# A nanobody against a Toprim domain-containing protein

The surface this nanobody covers is mostly helical, with adjoining loops. It brings together a stretch near the start of the target chain, rich in charged side chains, and a more hydrophobic patch near its end. The target is a Toprim domain-containing protein from Aneurinibacillus.

Target sequence: MGKVIIVEGKTDKKRLEKVIAEPVEIICTHGTLSTGKLEDIYHRTGDCDVYIFVDEDASGKKLRSQLKHEFPNAYHLYTRRSYTEIARTPYEYLMKILRDAHIEVNEAVIL

Starting nanobody: QVQLQESGGGLVQAGGSLRLSCAASGTISSDAIMGWYRQAPGKERELVASIFDDGATVYADSVKGRFTISRDNAKNTVYLQMNSLKPEDTAVYYCAVINFPQNRGSEFYTYWGQGTQVTVSS

Predicted complex (target, then binder):
């Protein structure tokens, strides 16, 4: 059974790819969600477990609300409000978030 | 292929300092993570410090505030400045590079050096 993480941008995707140690498709929304983009994301998620991991700023909260409507069974991942953005979240903390969500992490960077 | 050569190890008294260097050659991705690991006799290898391509660092709790990792991308070299050394820091120290293949998300390869001995006497 596959896993999909929906993030805001390419920088977020690249940071997560360095610390994830299992096959996970990471989809970038790149701003406003159109009907066509949502259909594309929906088809790419299939029977996968869906995780929503967006920034804790105004645009991220709006995006999370839209995605929550479209993926009511999705898991929600959050960084600390003090970090606000995935791009500013320490790698140790990103790994903790992923590990707590049962996503395998690259133990070489913490082992 | 990535080849790693550590240097800078040796014998030092407790409270002393050493600086380890590791020169990397071969195909090193621009987003590679570089790091230092150590293994004491009878123990498993453990992370000491790692440094990401964007300059972010991770340290083992046992070395925070005493050790500093840095990298020189022009020389493909990673450094470990070890201050306030303790006898429990005695180990073989290994350089490591974690490469990420292009366009392959969670896939990575780890390359190891031969190791350099650090011995801290009381």

All structures and binding outcomes here come from a predictive model, not from measurement. Residues are numbered sequentially along each chain rather than by an antibody scheme. Edits are always in the binder, and each round starts from the best design so far and is compared with it.

## The CDR loops around target K18, A108 and V109

Round 1 changes F to M at position 108, in CDR3, and is predicted to weaken binding. The binder's F108 rests against target A21 and N106, whereas the methionine variant cannot be placed with confidence. A flexible chain may be a poor substitute for the flat ring, so F108 stays.

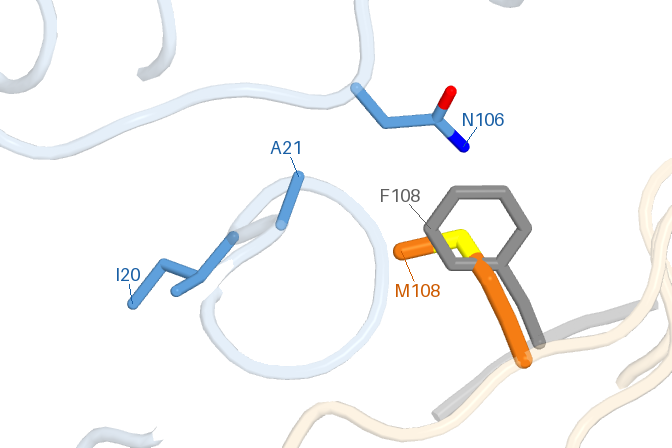
F to M at position 108, with the old side chain gray, the new one orange, and target I20, A21 and N106 blue. The close-ups each come from a single predicted structure, whose polar contacts are dashed; the text follows the consensus of the predictions, so the two can differ.

In round 2, F to Y at position 52 makes the design far less likely to bind, by the model. This CDR2 phenylalanine lies against target K18, Y91 and V109. Tyrosine adds only a hydroxyl, yet no reliable complex emerges, which suggests little room for an extra polar group. The edit is dropped.

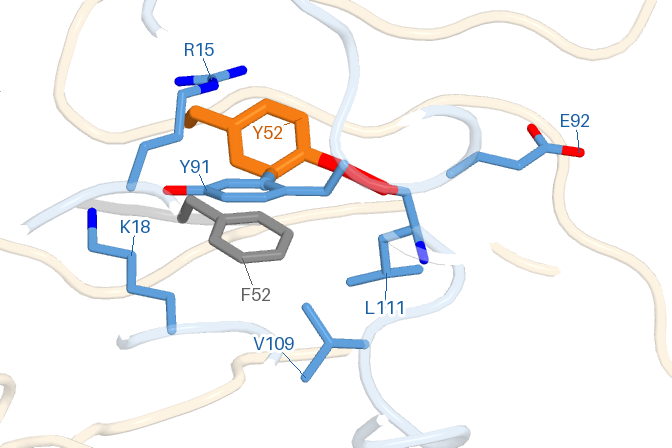
F to Y at position 52, near target K18, Y91 and V109.

Round 3 tries I to T at position 33, and the result is expected to be a much weaker binder. I33, in CDR1, makes a hydrophobic contact with target V109. With the smaller, more polar threonine the placement becomes uncertain, perhaps because that valine is less well covered. Isoleucine is retained.

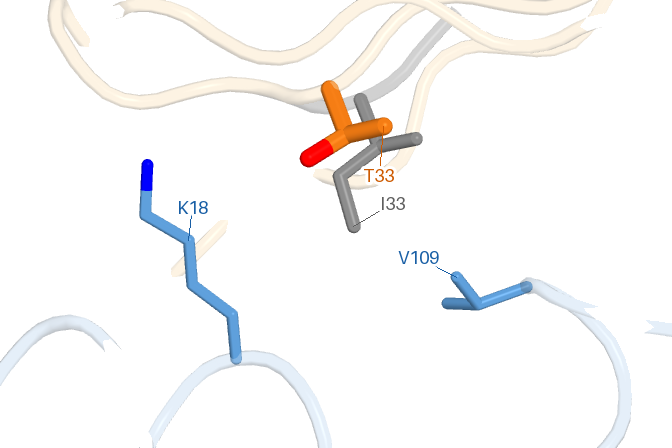
I to T at position 33, with target K18 and V109.

Round 4 combines I to S at position 98 with F to A at position 108, a pair predicted to weaken binding greatly. In CDR3, I98 meets target A108, while F108 meets target A21 and N106. Both edits strip away nonpolar surface, and the model finds no convincing arrangement. Neither can be blamed alone, and neither is kept.

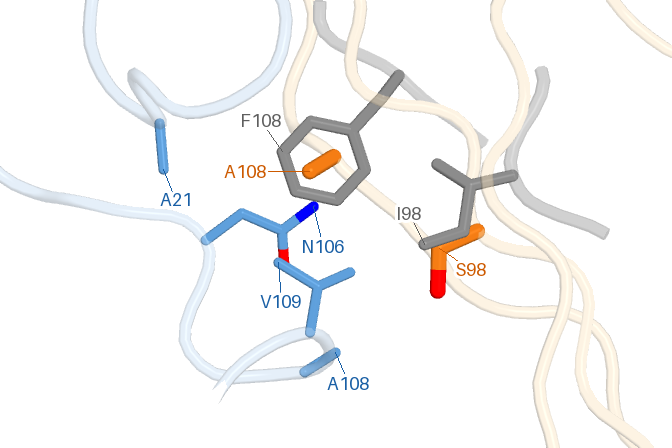
I to S at position 98 and F to A at position 108, with target A21, N106, A108 and V109.

With D to E at position 53, round 5 gives what is expected to be a far weaker binder. The binder's D53 forms a salt bridge with target K18. Glutamate keeps the charge but yields no dependable pose, so its extra carbon may put the carboxylate out of position. Aspartate stays.

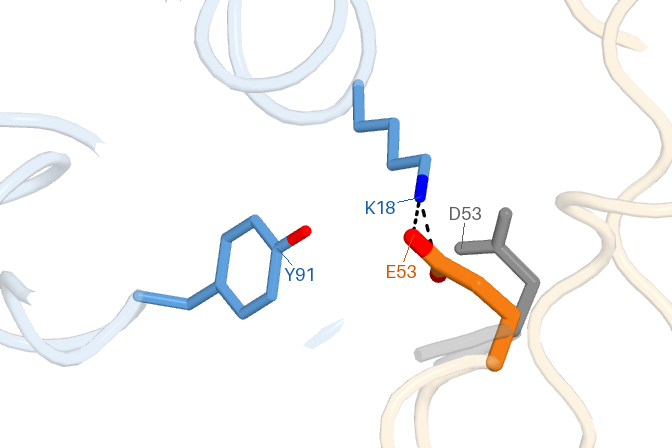
D to E at position 53, with target K18 and Y91.

Round 6 makes the edit F to L at position 52, which is predicted to weaken binding sharply. The ring's contacts with target K18, Y91 and V109 give way to an uncertain complex, and leucine is discarded. Read alongside the tyrosine result, this suggests that the site needs a side chain both flat and nonpolar.

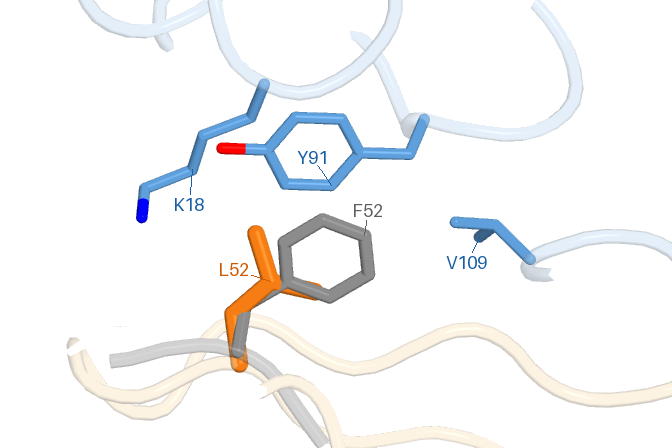
F to L at position 52, with target K18, Y91 and V109.

After I to P at position 98 in round 7, the design is much less likely to bind, by the model. Isoleucine sits against target A108, and the proline variant has no trustworthy placement. Proline could both reduce that contact and distort the backbone at the base of CDR3. I98 remains.

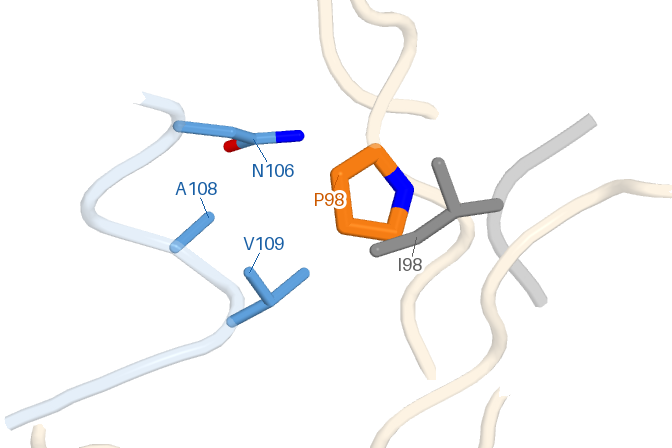
I to P at position 98, with target N106, A108 and V109.

Round 8 pairs D to Y at position 31 with F to L at position 52, and the design is expected to be a much weaker binder. D31, in CDR1, only grazes target K18, against which F52 sits closely. The variant cannot be positioned reliably and is dropped. Since leucine alone already does badly, little can be learned about the tyrosine.

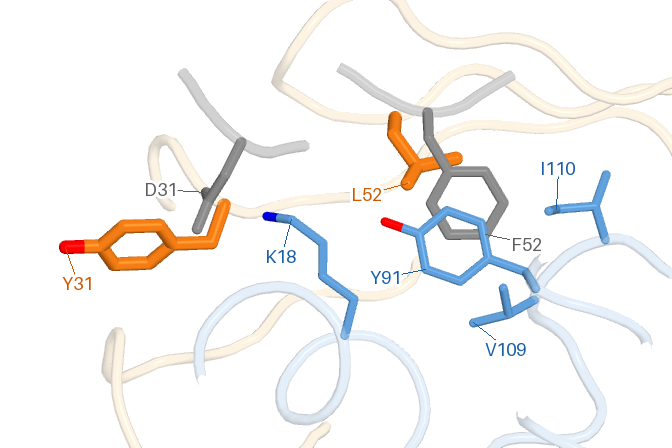
D to Y at position 31 and F to L at position 52, with target K18, Y91, V109 and I110.

## CDR2 beside target Y91 and E92

Round 9 brings V to I at position 58 and N to V at position 103, which together are predicted to leave binding about the same. Either side chain at 58 leans on target E92, and neither residue at 103, in CDR3, touches the target consistently. The starting nanobody is still the best design so far.

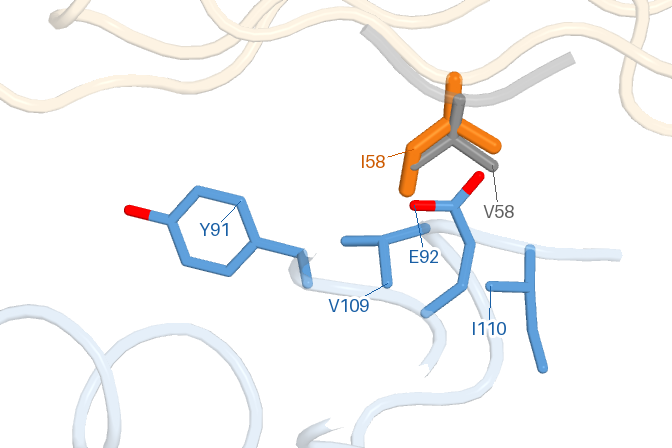
V to I at position 58, with target Y91, E92, V109 and I110.

Round 10 brings A to G at position 56 and V to I at position 58, which together are predicted to strengthen binding. A56 rests on target Y91, whereas glycine hardly reaches it, and I58 now contacts target Y91 and I110 as well as E92. The binder's D54 gains a hydrogen bond and close contact with target Y91, and F52 reaches target V19, although F108 loses target A21.

Removing the methyl group may let CDR2 settle around the tyrosine. However, glycine is not tested alone, so the credit belongs to the pair. Both edits are carried forward.

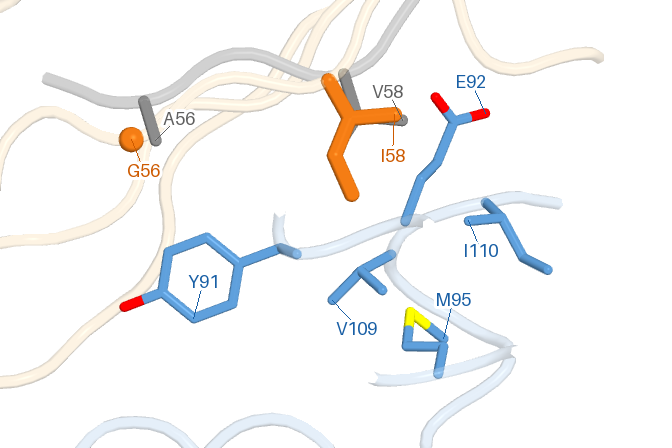
A to G at position 56 and V to I at position 58, near target Y91, E92 and I110.

## Polar and nonpolar contacts of CDR2 and CDR3

In round 11, F to Y at position 108 leaves the design about as likely to bind, by the model. Both rings lie against target N106 and A108, and tyrosine adds a hydrogen bond to that asparagine. The new bond may merely repay the cost of taking polar groups out of water. Phenylalanine stays.

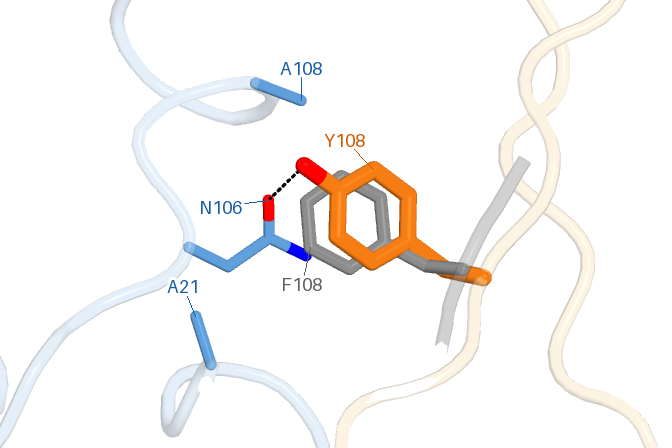
F to Y at position 108, with target A21, N106 and A108.

Round 12 changes I to D at position 58 and is predicted to weaken binding severely. Isoleucine fits against target Y91, E92 and I110, while aspartate leaves the complex unresolved. A negative charge probably suits neither the hydrophobic neighbors nor the nearby glutamate, and I58 is kept.

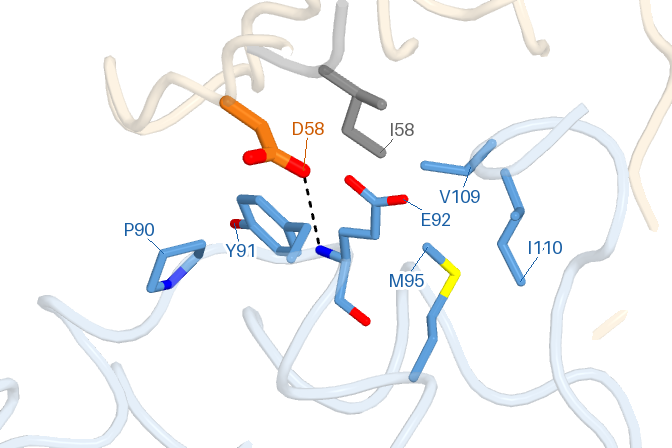
I to D at position 58, near target Y91, E92, M95 and I110.

The design from round 13, with D to Y at position 53, is expected to be a weaker binder. The salt bridge to target K18 disappears, and the nanobody adopts a different pose in which tyrosine lies against target R80 and hydrogen bonds to it. Aspartate, which is retained, may therefore help set the binder's orientation.

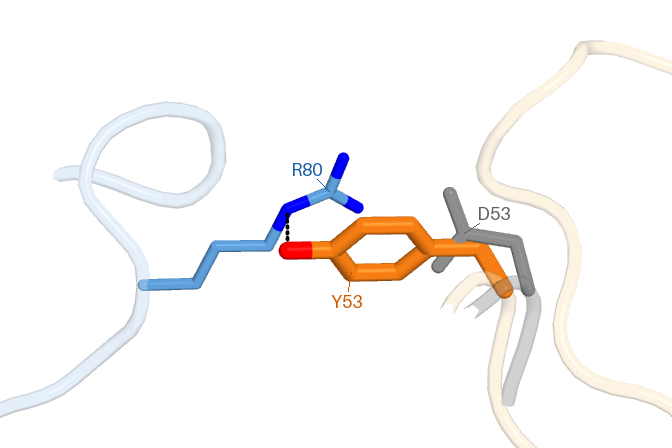
D to Y at position 53, with target R80 and the old binder laid onto the new pose.

Round 14 tests G to D at position 105, making the design less likely to bind, by the model. This CDR3 glycine brushes target E22 and P23, and its replacement gives no clear placement. Repulsion from the glutamate and lost backbone freedom are both plausible causes. The edit is set aside.

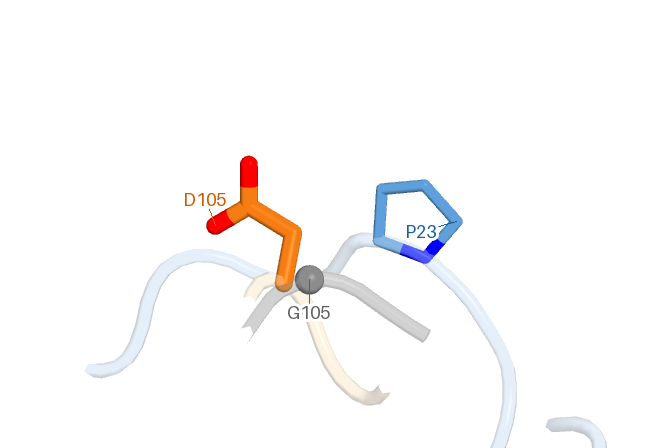
G to D at position 105, with target P23.

In round 15, S to V at position 50 is predicted to strengthen binding. The CDR2 serine hydrogen bonds to the backbone of target V109, a residue that valine only skims. The binder's F52 also loses contact with target V109, and I98 with target A108. These contacts do not explain the gain, but V50 joins the best design so far.

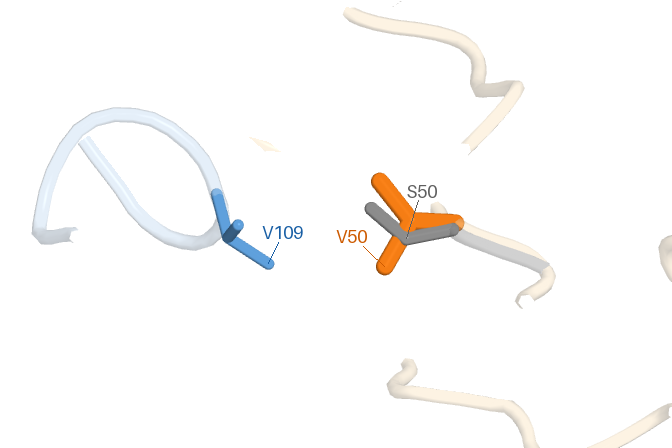
S to V at position 50, with target V109.

## Around target E22, Y91 and N106

Round 16 introduces S to P at position 106, and the design is expected to be a stronger binder. The CDR3 serine has only glancing contact with target E17, I20, A21 and E22. Proline sits firmly against target A21 and E22, and the binder's framework R45 gains contact with target L111. The ring may supply nonpolar surface while steadying the loop. P106 is carried forward.

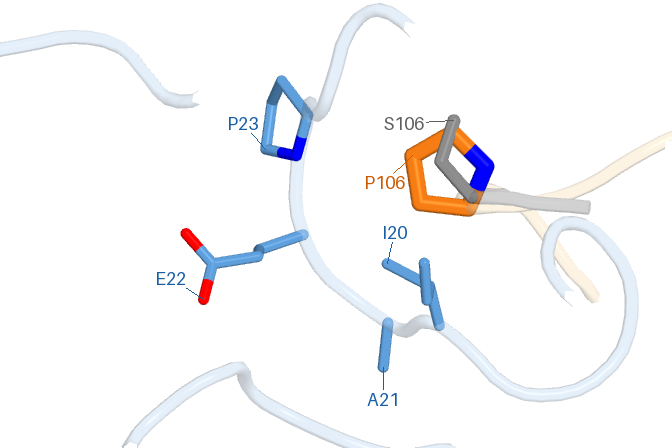
S to P at position 106, with target I20, A21, E22 and P23.

Round 17 introduces G to P at position 56, and the design is far less likely to bind, by the model. Proline presses on target Y91, which glycine scarcely meets, while binder L47 gains target L111 and P106 gains target I20. However, I58 loses target Y91, R45 loses target L111, and binder Y37 loses its hydrogen bond to the backbone of target V109. A rigid ring here seems to shift the wider interface, so glycine stays.

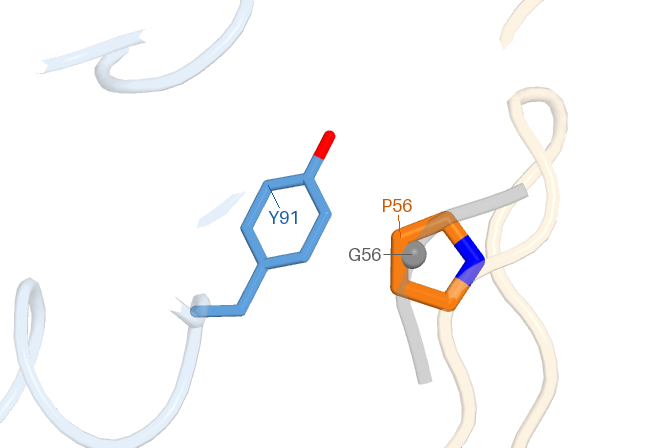
G to P at position 56, with target Y91.

Together, P to I at position 106 and F to K at position 108 are predicted in round 18 to weaken binding greatly. I106 keeps target A21 and E22 and adds P23, K108 still meets target N106 and A108, and binder R45 loses target L111. Such modest changes hardly explain the drop. Lost rigidity or a charge in place of a ring could contribute, but the edits are not separated, and both are discarded.

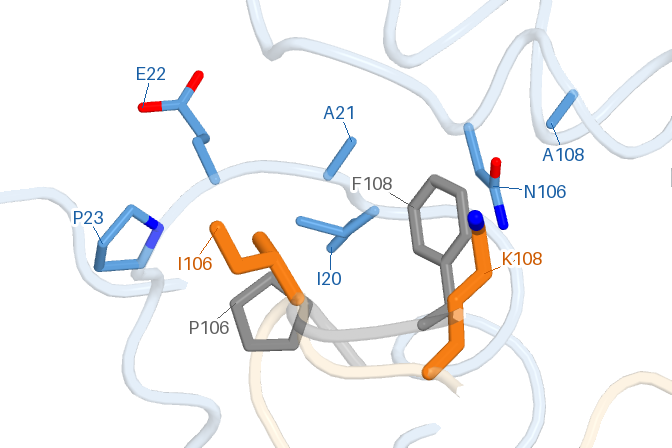
P to I at position 106 and F to K at position 108, near target A21, E22, P23, N106 and A108.

Round 19 revisits F to M at position 108, and the result is expected to be a weaker binder. Methionine keeps target N106 but trades target A108 for V109, and binder R45 comes away from target L111. As in round 1, a flexible chain appears to serve less well than a ring, so F108 remains.

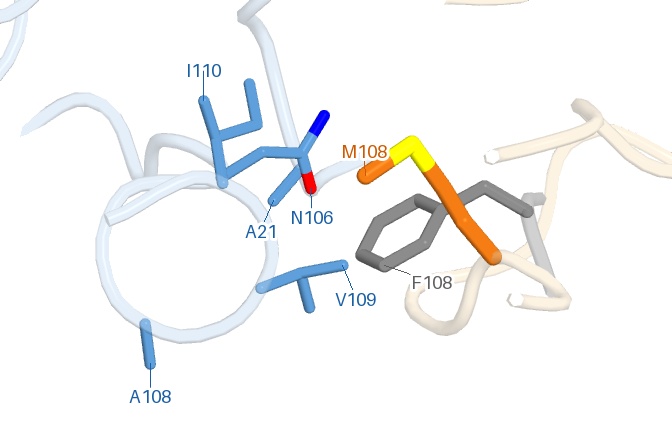
F to M at position 108, near target N106, A108 and V109.

## The whole interface

The best design overall comes from round 16: QVQLQESGGGLVQAGGSLRLSCAASGTISSDAIMGWYRQAPGKERELVAVIFDDGGTIYADSVKGRFTISRDNAKNTVYLQMNSLKPEDTAVYYCAVINFPQNRGPEFYTYWGQGTQVTVSS

It carries S to V at position 50, A to G at position 56, V to I at position 58 and S to P at position 106. It is expected to be a much stronger binder than the starting nanobody, although the model is only moderately confident of its interface.

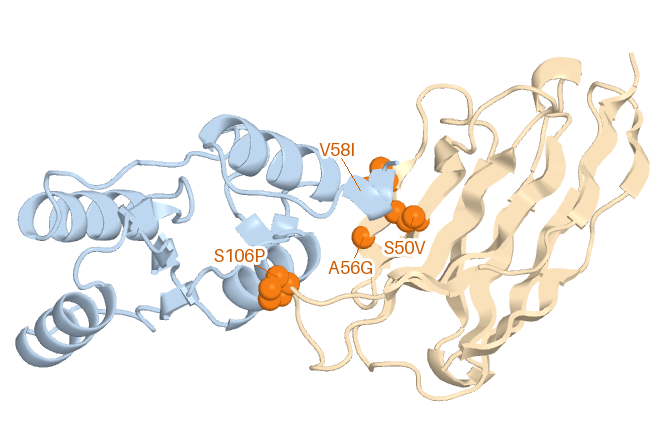
The final complex, with the target pale blue, the binder pale orange and side chains that differ from the start as orange spheres.

The predictions favor a closely fitting nonpolar surface with well-placed acidic side chains. In CDR2, that means phenylalanine at 52 against target K18, V19 and Y91, and aspartate at 53 for target K18. They also favor valine at 50, and glycine at 56 together with isoleucine at 58 beside target Y91. Elsewhere they prefer isoleucine at 33 and 98, proline at 106 against target A21 and E22, and an aromatic ring, F or Y, at 108.

Other modelled contacts go untested by edits. These include the salt bridge from binder D54 to target R15, and framework Y37, R45 and L47 along the end of the target chain.

The predictions argue against negative charge at 58 or 105, proline at 56 or 98, and trading hydrophobic contact residues for smaller polar ones. Even conservative replacements at 52 and 53 fare badly, which suggests that this target needs a matching side-chain shape as well as matching chemistry.